Designing a minibinder for a DUF59 domain-containing protein

The target is a DUF59 domain-containing protein from Nitrososphaerota: MDKEKVLDQIWENLSYVIDPEVGVSILDLNLVQKLELSDDGTVNIEVRMTTPACPAMLAYQLANDVVEALKKVPEVKKINFKLLDHYMADQINEAIKESLEEKPA

The starting binder is: MSYREFKRKLRRIYEEYGDDPEALARRVEELGEEARPDYGDGFAEFMRRIARSERDFLAFYKFMMAQ

Predicted structure:
């Protein structure tokens, strides 16, 4: 794949993801702490929260918005997502991981 | 709407409509709209999005009920 073009598309899609507490793009807030794209189409992404105690369903929504932005990029084949700096982060990360797993045939 | 009230309504919607995908989706979308004044436009749009995906809805539902 052309990794530079794919990364540009990933960043563009992420620019539309809005922090629900602040109301601006997570990129404007520098919330993306890690973004790595592998040759096999695996993305590793880590996103922090500006408001660690915000309602857990808003933190879940943010995590889901990030994952959905990545899913829109056809070259992305697998997503490893980690939410940082929220009191429910472990539970949110587990739920997101389960939602991304393929069902056994 | 409070967090606890949202959780209670979500549970009732699934209990009543879980076997009817179209009715479930409609009620989940309506709950998202009811929550919009308290939790914002992004949350309402998130609810509309997951309402039409059984996998995404159940992941969210399981997360919410585990608390």
């Amino acid at each position: 794949m052309d990794k530079e073009k794919v990364l540009d598309q990933i960043w563009e899609n992420l620019s539309y993801v809005i922090d629900p507490e602040v109301g601006v793009s997570i990129l404007d807030l520098n919330l993306v702490q890690k973004l790595e794209l592998s040759d096999d189409g695996t993305v590793n992404i880590e996103v922090r929260m500006t408001t660690p105690a915000c309602p857990a369903m808003l933190a879940y929504q943010l995590a889901n918005d990030v994952v959905e932005a990545l899913k829109k990029v056809p070259e992305v084949k697998k997503i490893n997502f980690k939410l940082l700096d929220h009191y429910m982060a472990d539970q949110i990360n587990e739920a997101i991981k389960e939602s991304l797993e393929e069902k056994p045939a | 709407m409070s967090y606890r009230e949202f959780k209670r309504k979500l549970r009732r919607i699934y209990e009543e409509y879980g076997d009817d995908p179209e009715a479930l989706a409609r009620r989940v979308e309506e709950l998202g709209e009811e929550a919009r004044p308290d939790y914002g436009d992004g949350f309402a749009e998130f609810m509309r999005r997951i309402a039409r995906s059984e996998r995404d809805f159940l992941a969210f539902y399981k997360f919410m009920m585990a608390q």

All structures and outcomes here come from a structural model, so they are plausible predictions that no experiment has checked.

What does the replacement R4E do, given that R4 in the binder's first helix makes no steady contact with the target? The variant comes out ahead in the prediction and becomes the working design. E4 makes no steady contact either, so the contacts do not explain the gain.

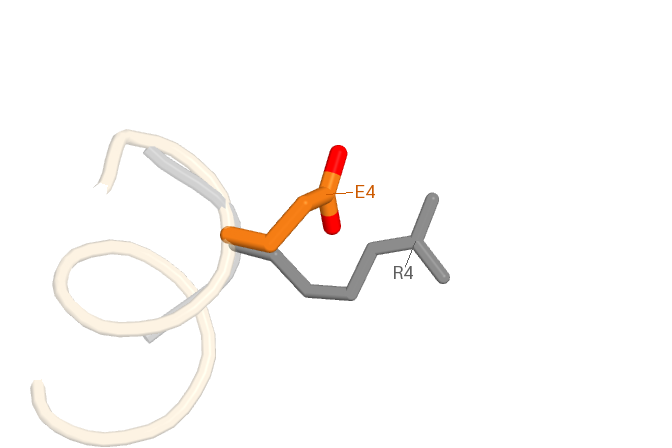
R4E, with the old side chain gray and the new one orange; target residues, blue in these close-ups, are too distant to appear here. In every panel, a dashed line is a polar contact in that particular model; the text counts only contacts that most of the models share.

The binder's M64, in helix 4, rests against target M57. How does M64V fare? It comes out level, and M64 stays. Valine only grazes M57, but a small nonpolar group seems sufficient here.

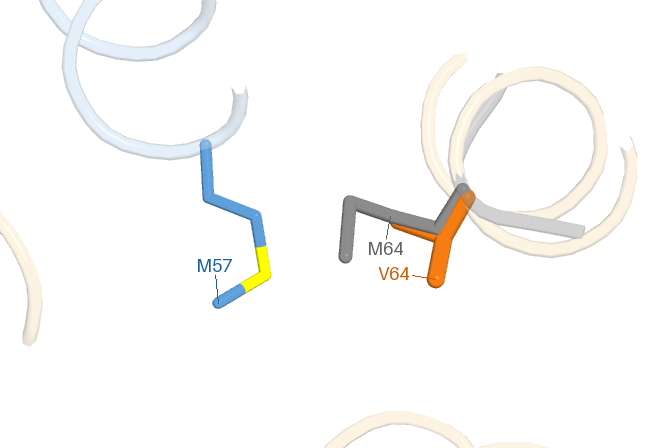
M64V beside target M57.

In helix 2, binder Y39 lies against target M57 and L58. What follows from Y39H? The prediction is about the same, so tyrosine remains. Histidine loses L58 but keeps M57, suggesting that a smaller ring can do the essential work.

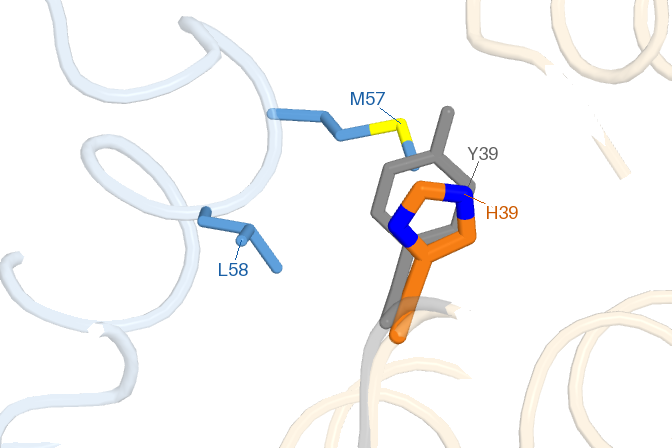
Y39H with target M57 and L58.

Y3, in the binder's first helix, also touches target M57. What happens with Y3E? This variant comes out ahead and is the new working design, carrying Y3E+R4E. E3 lies against target P55 instead. It forms no salt bridge, so the gain may owe more to removing the bulky ring than to adding a charge.

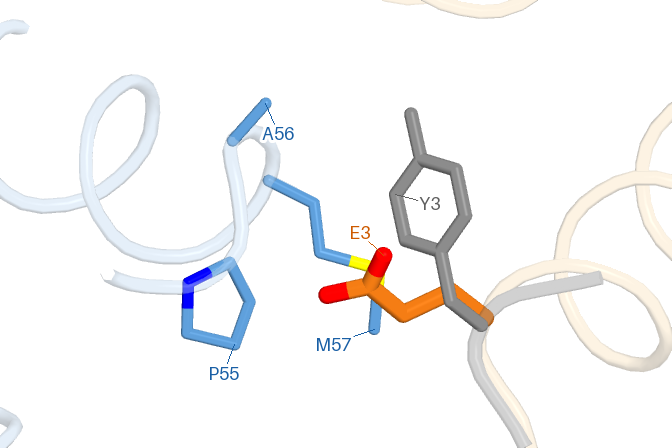
Y3E near target P55, A56 and M57.

Binder F43, in helix 3, sits against target M57, L58 and Q61. Does F43Y change the outcome? The two designs finish even, and F43 is kept. Tyrosine has the same partners, while binder R55 picks up a contact with target E102. The ring appears to do the packing with or without a hydroxyl.

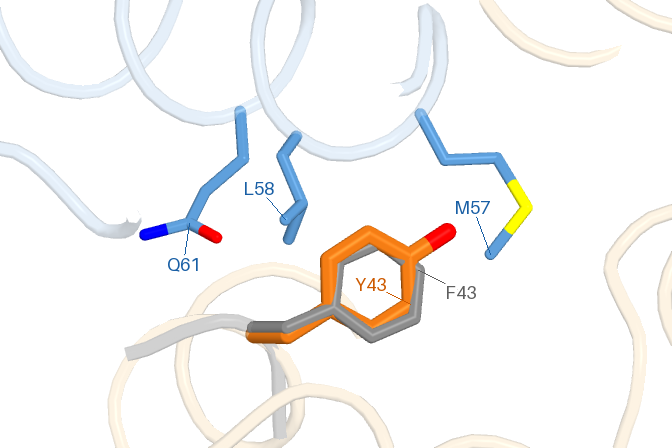
F43Y with target M57, L58 and Q61.

R55, in the binder's fourth helix, leans on target S99. Where does R55H land? It draws level and is not adopted. Histidine touches the target's S99 and P104 and hydrogen-bonds to the backbone of S99 and E102, and binder F63 gains target A95. Bonds near the target's probably flexible tail may be worth little.

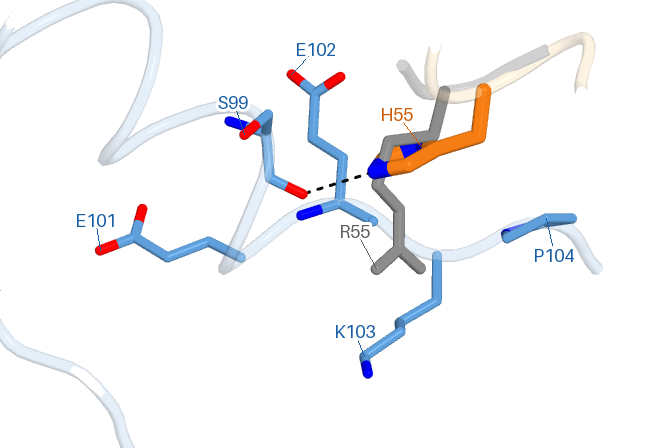
R55H beside target S99, E102 and P104.

Binder D56, also in helix 4, sits close to the like charge of target E68. What comes of D56E? Neither design pulls ahead, so D56 stays. The longer acid forms a salt bridge with target K71, and binder F43 gains a backbone hydrogen bond to target Q61. E68 is still close, however, and may offset the attraction.

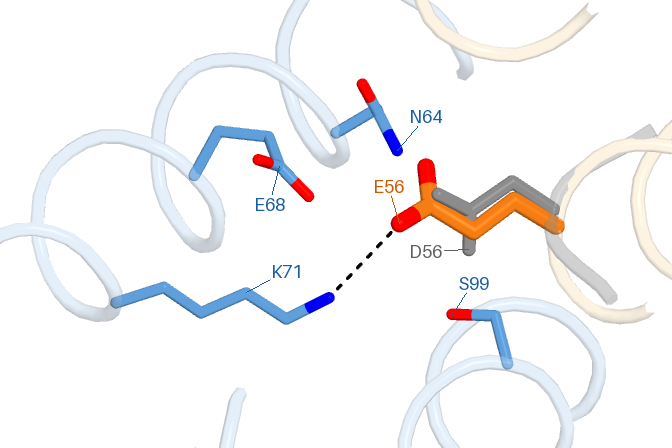
D56E with target E68 and K71.

The binder's E3 now touches target P55. How does E3I compare? The prediction hardly moves, and E3 is retained. Isoleucine contacts target M57, while binder F43 bonds to target Q61 and binder F63 reaches target A95. Evidently position 3 does not require a negative charge.

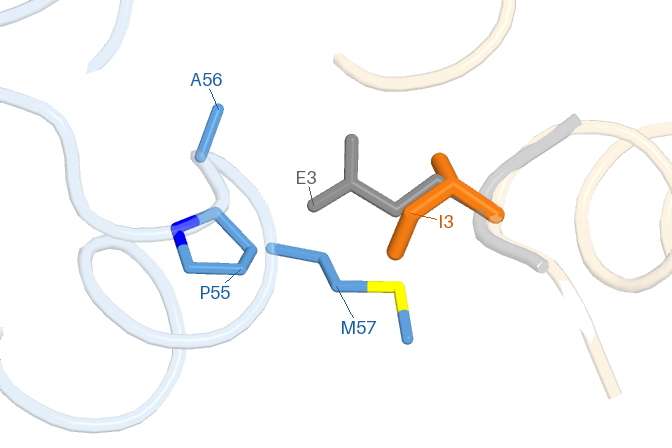
E3I near target P55, A56 and M57.

What if binder M64, which lies against target M57, undergoes M64S? The variant falls behind in the prediction and is dropped. Serine has no steady target contact, and a new hydrogen bond from binder E3 to the backbone of target A56 does not compensate. Since valine was tolerated, the position probably needs some nonpolar bulk beside M57.

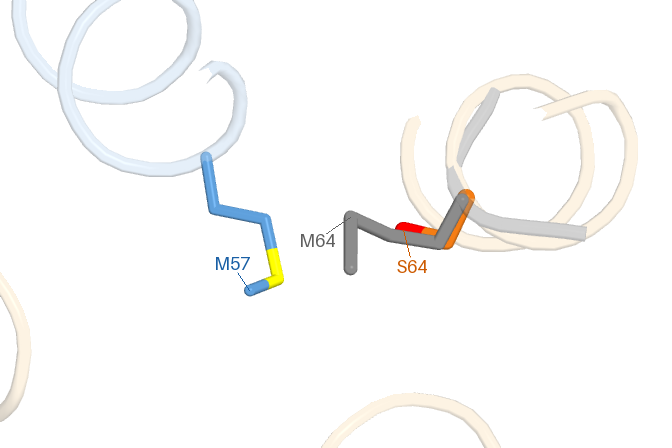
M64S beside target M57.

In helix 4, binder F63 spans target A56, Y60, M88, Q91 and I92. What is the effect of F63L? The result is a tie, leaving F63 in place. Leucine keeps Y60, Q91 and I92, though binder F60 loses its backbone hydrogen bond to Y60. A smaller hydrophobic side chain apparently covers enough of this patch.

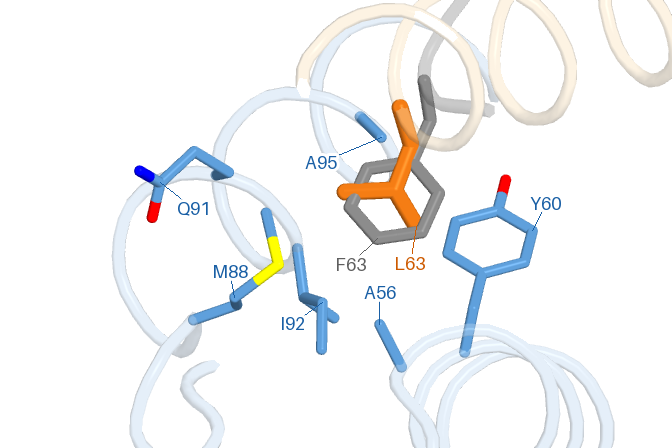
F63L among target A56, Y60, M88, Q91 and I92.

F6, in the binder's first helix, is another neighbor of target M57. How does F6Y turn out? It finishes alongside the working design, which keeps F6. Tyrosine still meets M57, and that preserved ring contact likely counts most. Binder E3 gains hydrogen bonds to the backbone of target A56 and M57, and binder Y39 reaches target P55, with no clear benefit.

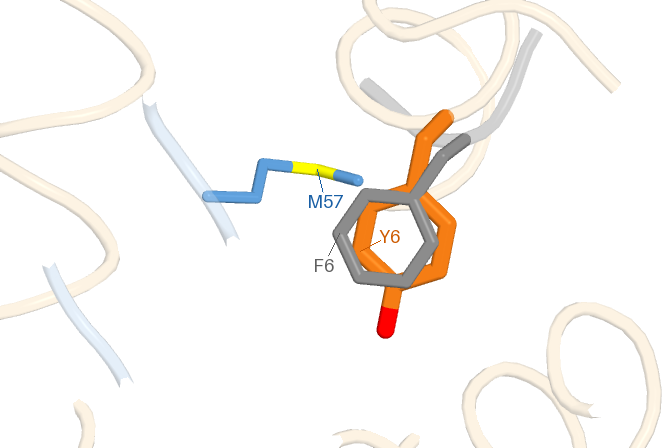
F6Y beside target M57.

What does D56I do to the binder, whose aspartate lies near the negative charge of target E68? It comes out behind, and D56 remains. Isoleucine only brushes target N64, E68 and K71. Binder R55 loses target S99, although binder F43 and F63 gain contacts with target Q61 and A95. The repulsion is gone, but a greasy group that makes little contact probably suits these polar neighbors poorly.

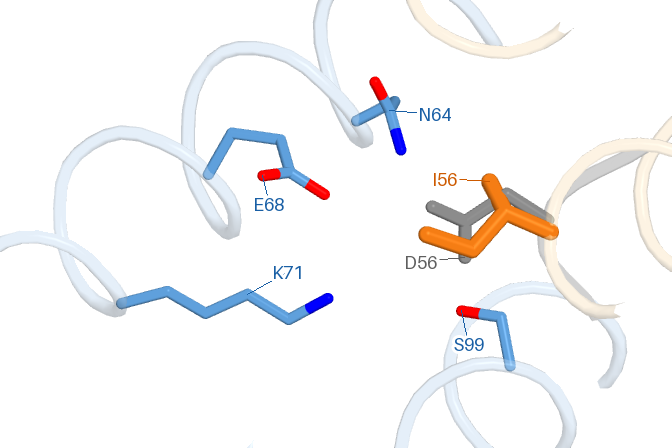
D56I with target N64, E68 and K71.

Binder Y39 covers target M57 and L58. Where does Y39N leave the design? It trails in the prediction and is set aside. Asparagine leaves both residues and hydrogen-bonds to the backbone of target P20 and E21. Binder P37 now meets L58, and binder A59 loses target S99, suggesting a shifted pose. Histidine kept M57 and held level, so a ring against that methionine seems to matter.

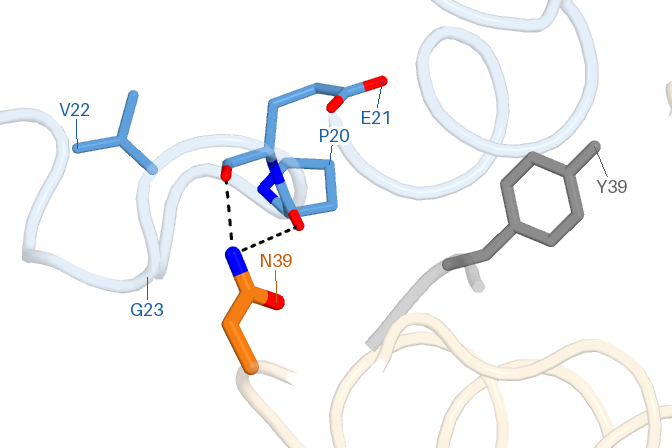
Y39N near target P20 and E21, with the old binder laid onto the new pose.

In helix 3, binder F46 nestles against target Y60, Q61 and N64. What happens on making F46I? The variant comes out far behind, so F46 is kept. Isoleucine retains Q61 and N64 but loses Y60. Binder F43 also loses target L58, and binder R49 its salt bridge to target D65. Binder E3 and D56 find new hydrogen bonds, and D56 moves away from target E68, without rescuing the design. The aromatic contact with Y60 likely helps seat the whole helix.

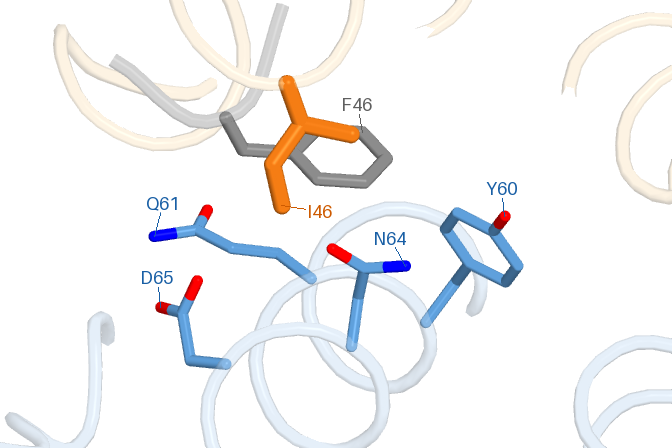
F46I with target Y60, Q61, N64 and D65.

Binder R49, on the same helix, hydrogen-bonds to target N64, forms a salt bridge with D65 and touches E68. What is the result of R49E? The prediction puts it behind, and arginine stays. Glutamate loses the hydrogen bond and salt bridge and brings its negative charge close to D65 and E68, the probable cause. Binder R55 and A59 also leave target S99, with R55 moving to target E102.

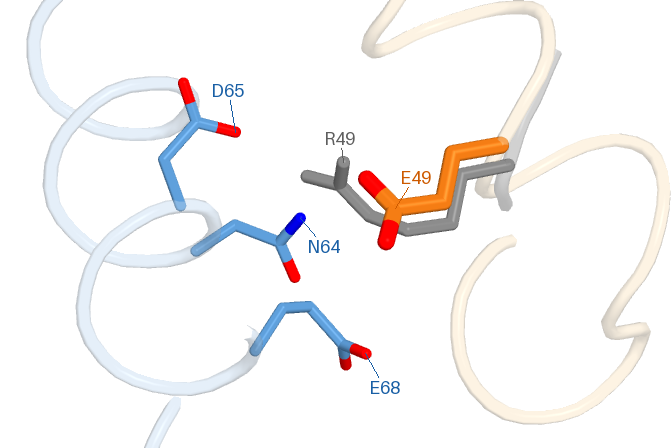
R49E facing target N64, D65 and E68.

How does E3A fare, replacing the binder glutamate that rests on target P55? It comes out even, so E3 stays. Alanine just skims target M57, and binder F43 gains a backbone hydrogen bond to target Q61. With glutamate, isoleucine and alanine all comparable, the earlier gain most likely came from losing tyrosine.

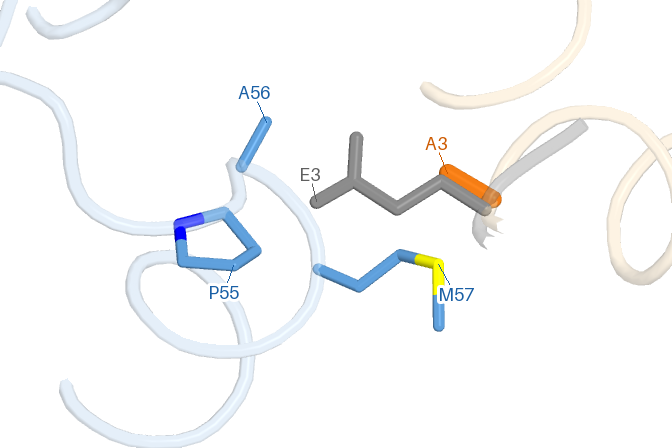
E3A near target P55, A56 and M57.

Binder R55 contacts target S99. What does R55K bring? There is no real change in the prediction, and R55 is retained. Lysine hydrogen-bonds to the backbone of S99. As with histidine, this edge of the interface seems to accept different polar side chains.

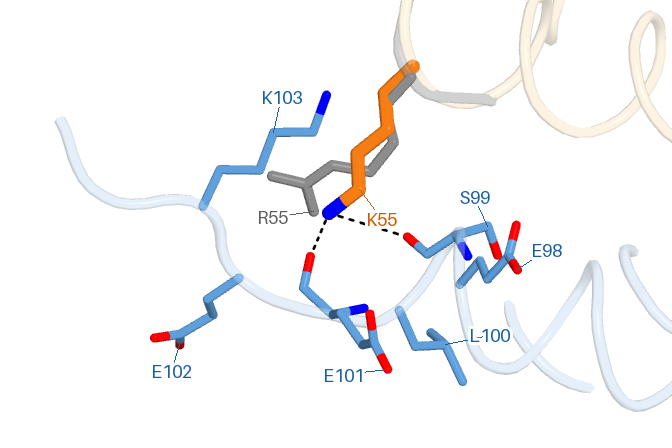
R55K beside target S99 and its neighbors.

What about D56W, at the binder aspartate close to target E68? The variant runs level and is not carried forward. Tryptophan lies against target N64, E68, K71 and S99 and hydrogen-bonds to the S99 backbone. Binder F43 bonds to target Q61, while binder R55 bonds to S99 but nears the like charge of K71. Broad contact may repay the cost of a hydrophobic group here, as isoleucine's light touch could not.

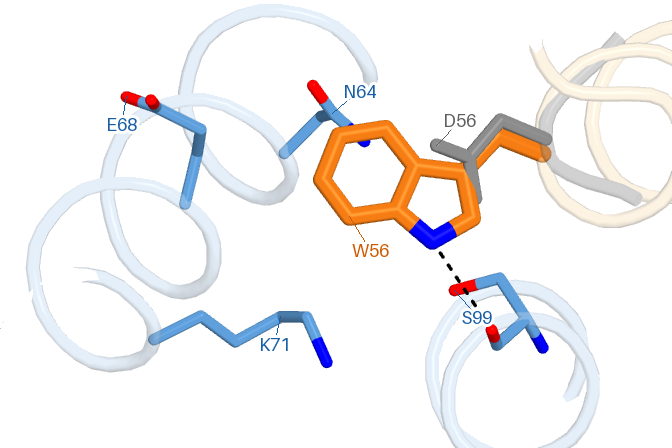
D56W with target N64, E68, K71 and S99.

The best design overall carries Y3E+R4E and comes out far ahead of the start, with a confidently predicted interface: MSEEEFKRKLRRIYEEYGDDPEALARRVEELGEEARPDYGDGFAEFMRRIARSERDFLAFYKFMMAQ

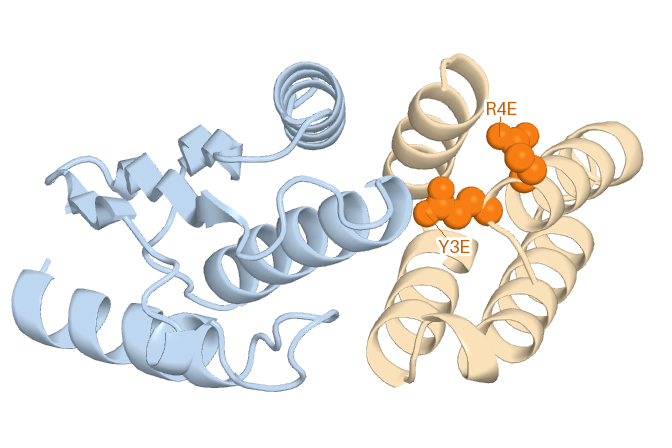
The final complex, with the target pale blue, the binder pale orange and the changed side chains as orange spheres.

The predictions favor a binder that surrounds the target's M57, L58 and Y60 with nonpolar side chains. Binder F46, against Y60, is the most sensitive position tested and appears to need its aromatic ring. Position 39 favors a ring and position 64 a nonpolar group beside M57, and small polar residues are best avoided at both. Phenylalanine or tyrosine serves at 6 and 43, and phenylalanine or leucine at 63. Binder F60 also contacts M57 and Y60, but was never replaced.

On the polar side, the predictions favor arginine at binder position 49, facing the target's N64, D65 and E68, and disfavor an acid there. The binder's K62 pairs with target E98, though its value is untested. Position 56 accepts either acid or tryptophan but fares worse with isoleucine, and 55 accepts arginine, lysine or histidine. Near the binder's N-terminus, the model prefers to avoid tyrosine at 3 and favors glutamate over arginine at 4, for reasons the contacts leave unclear.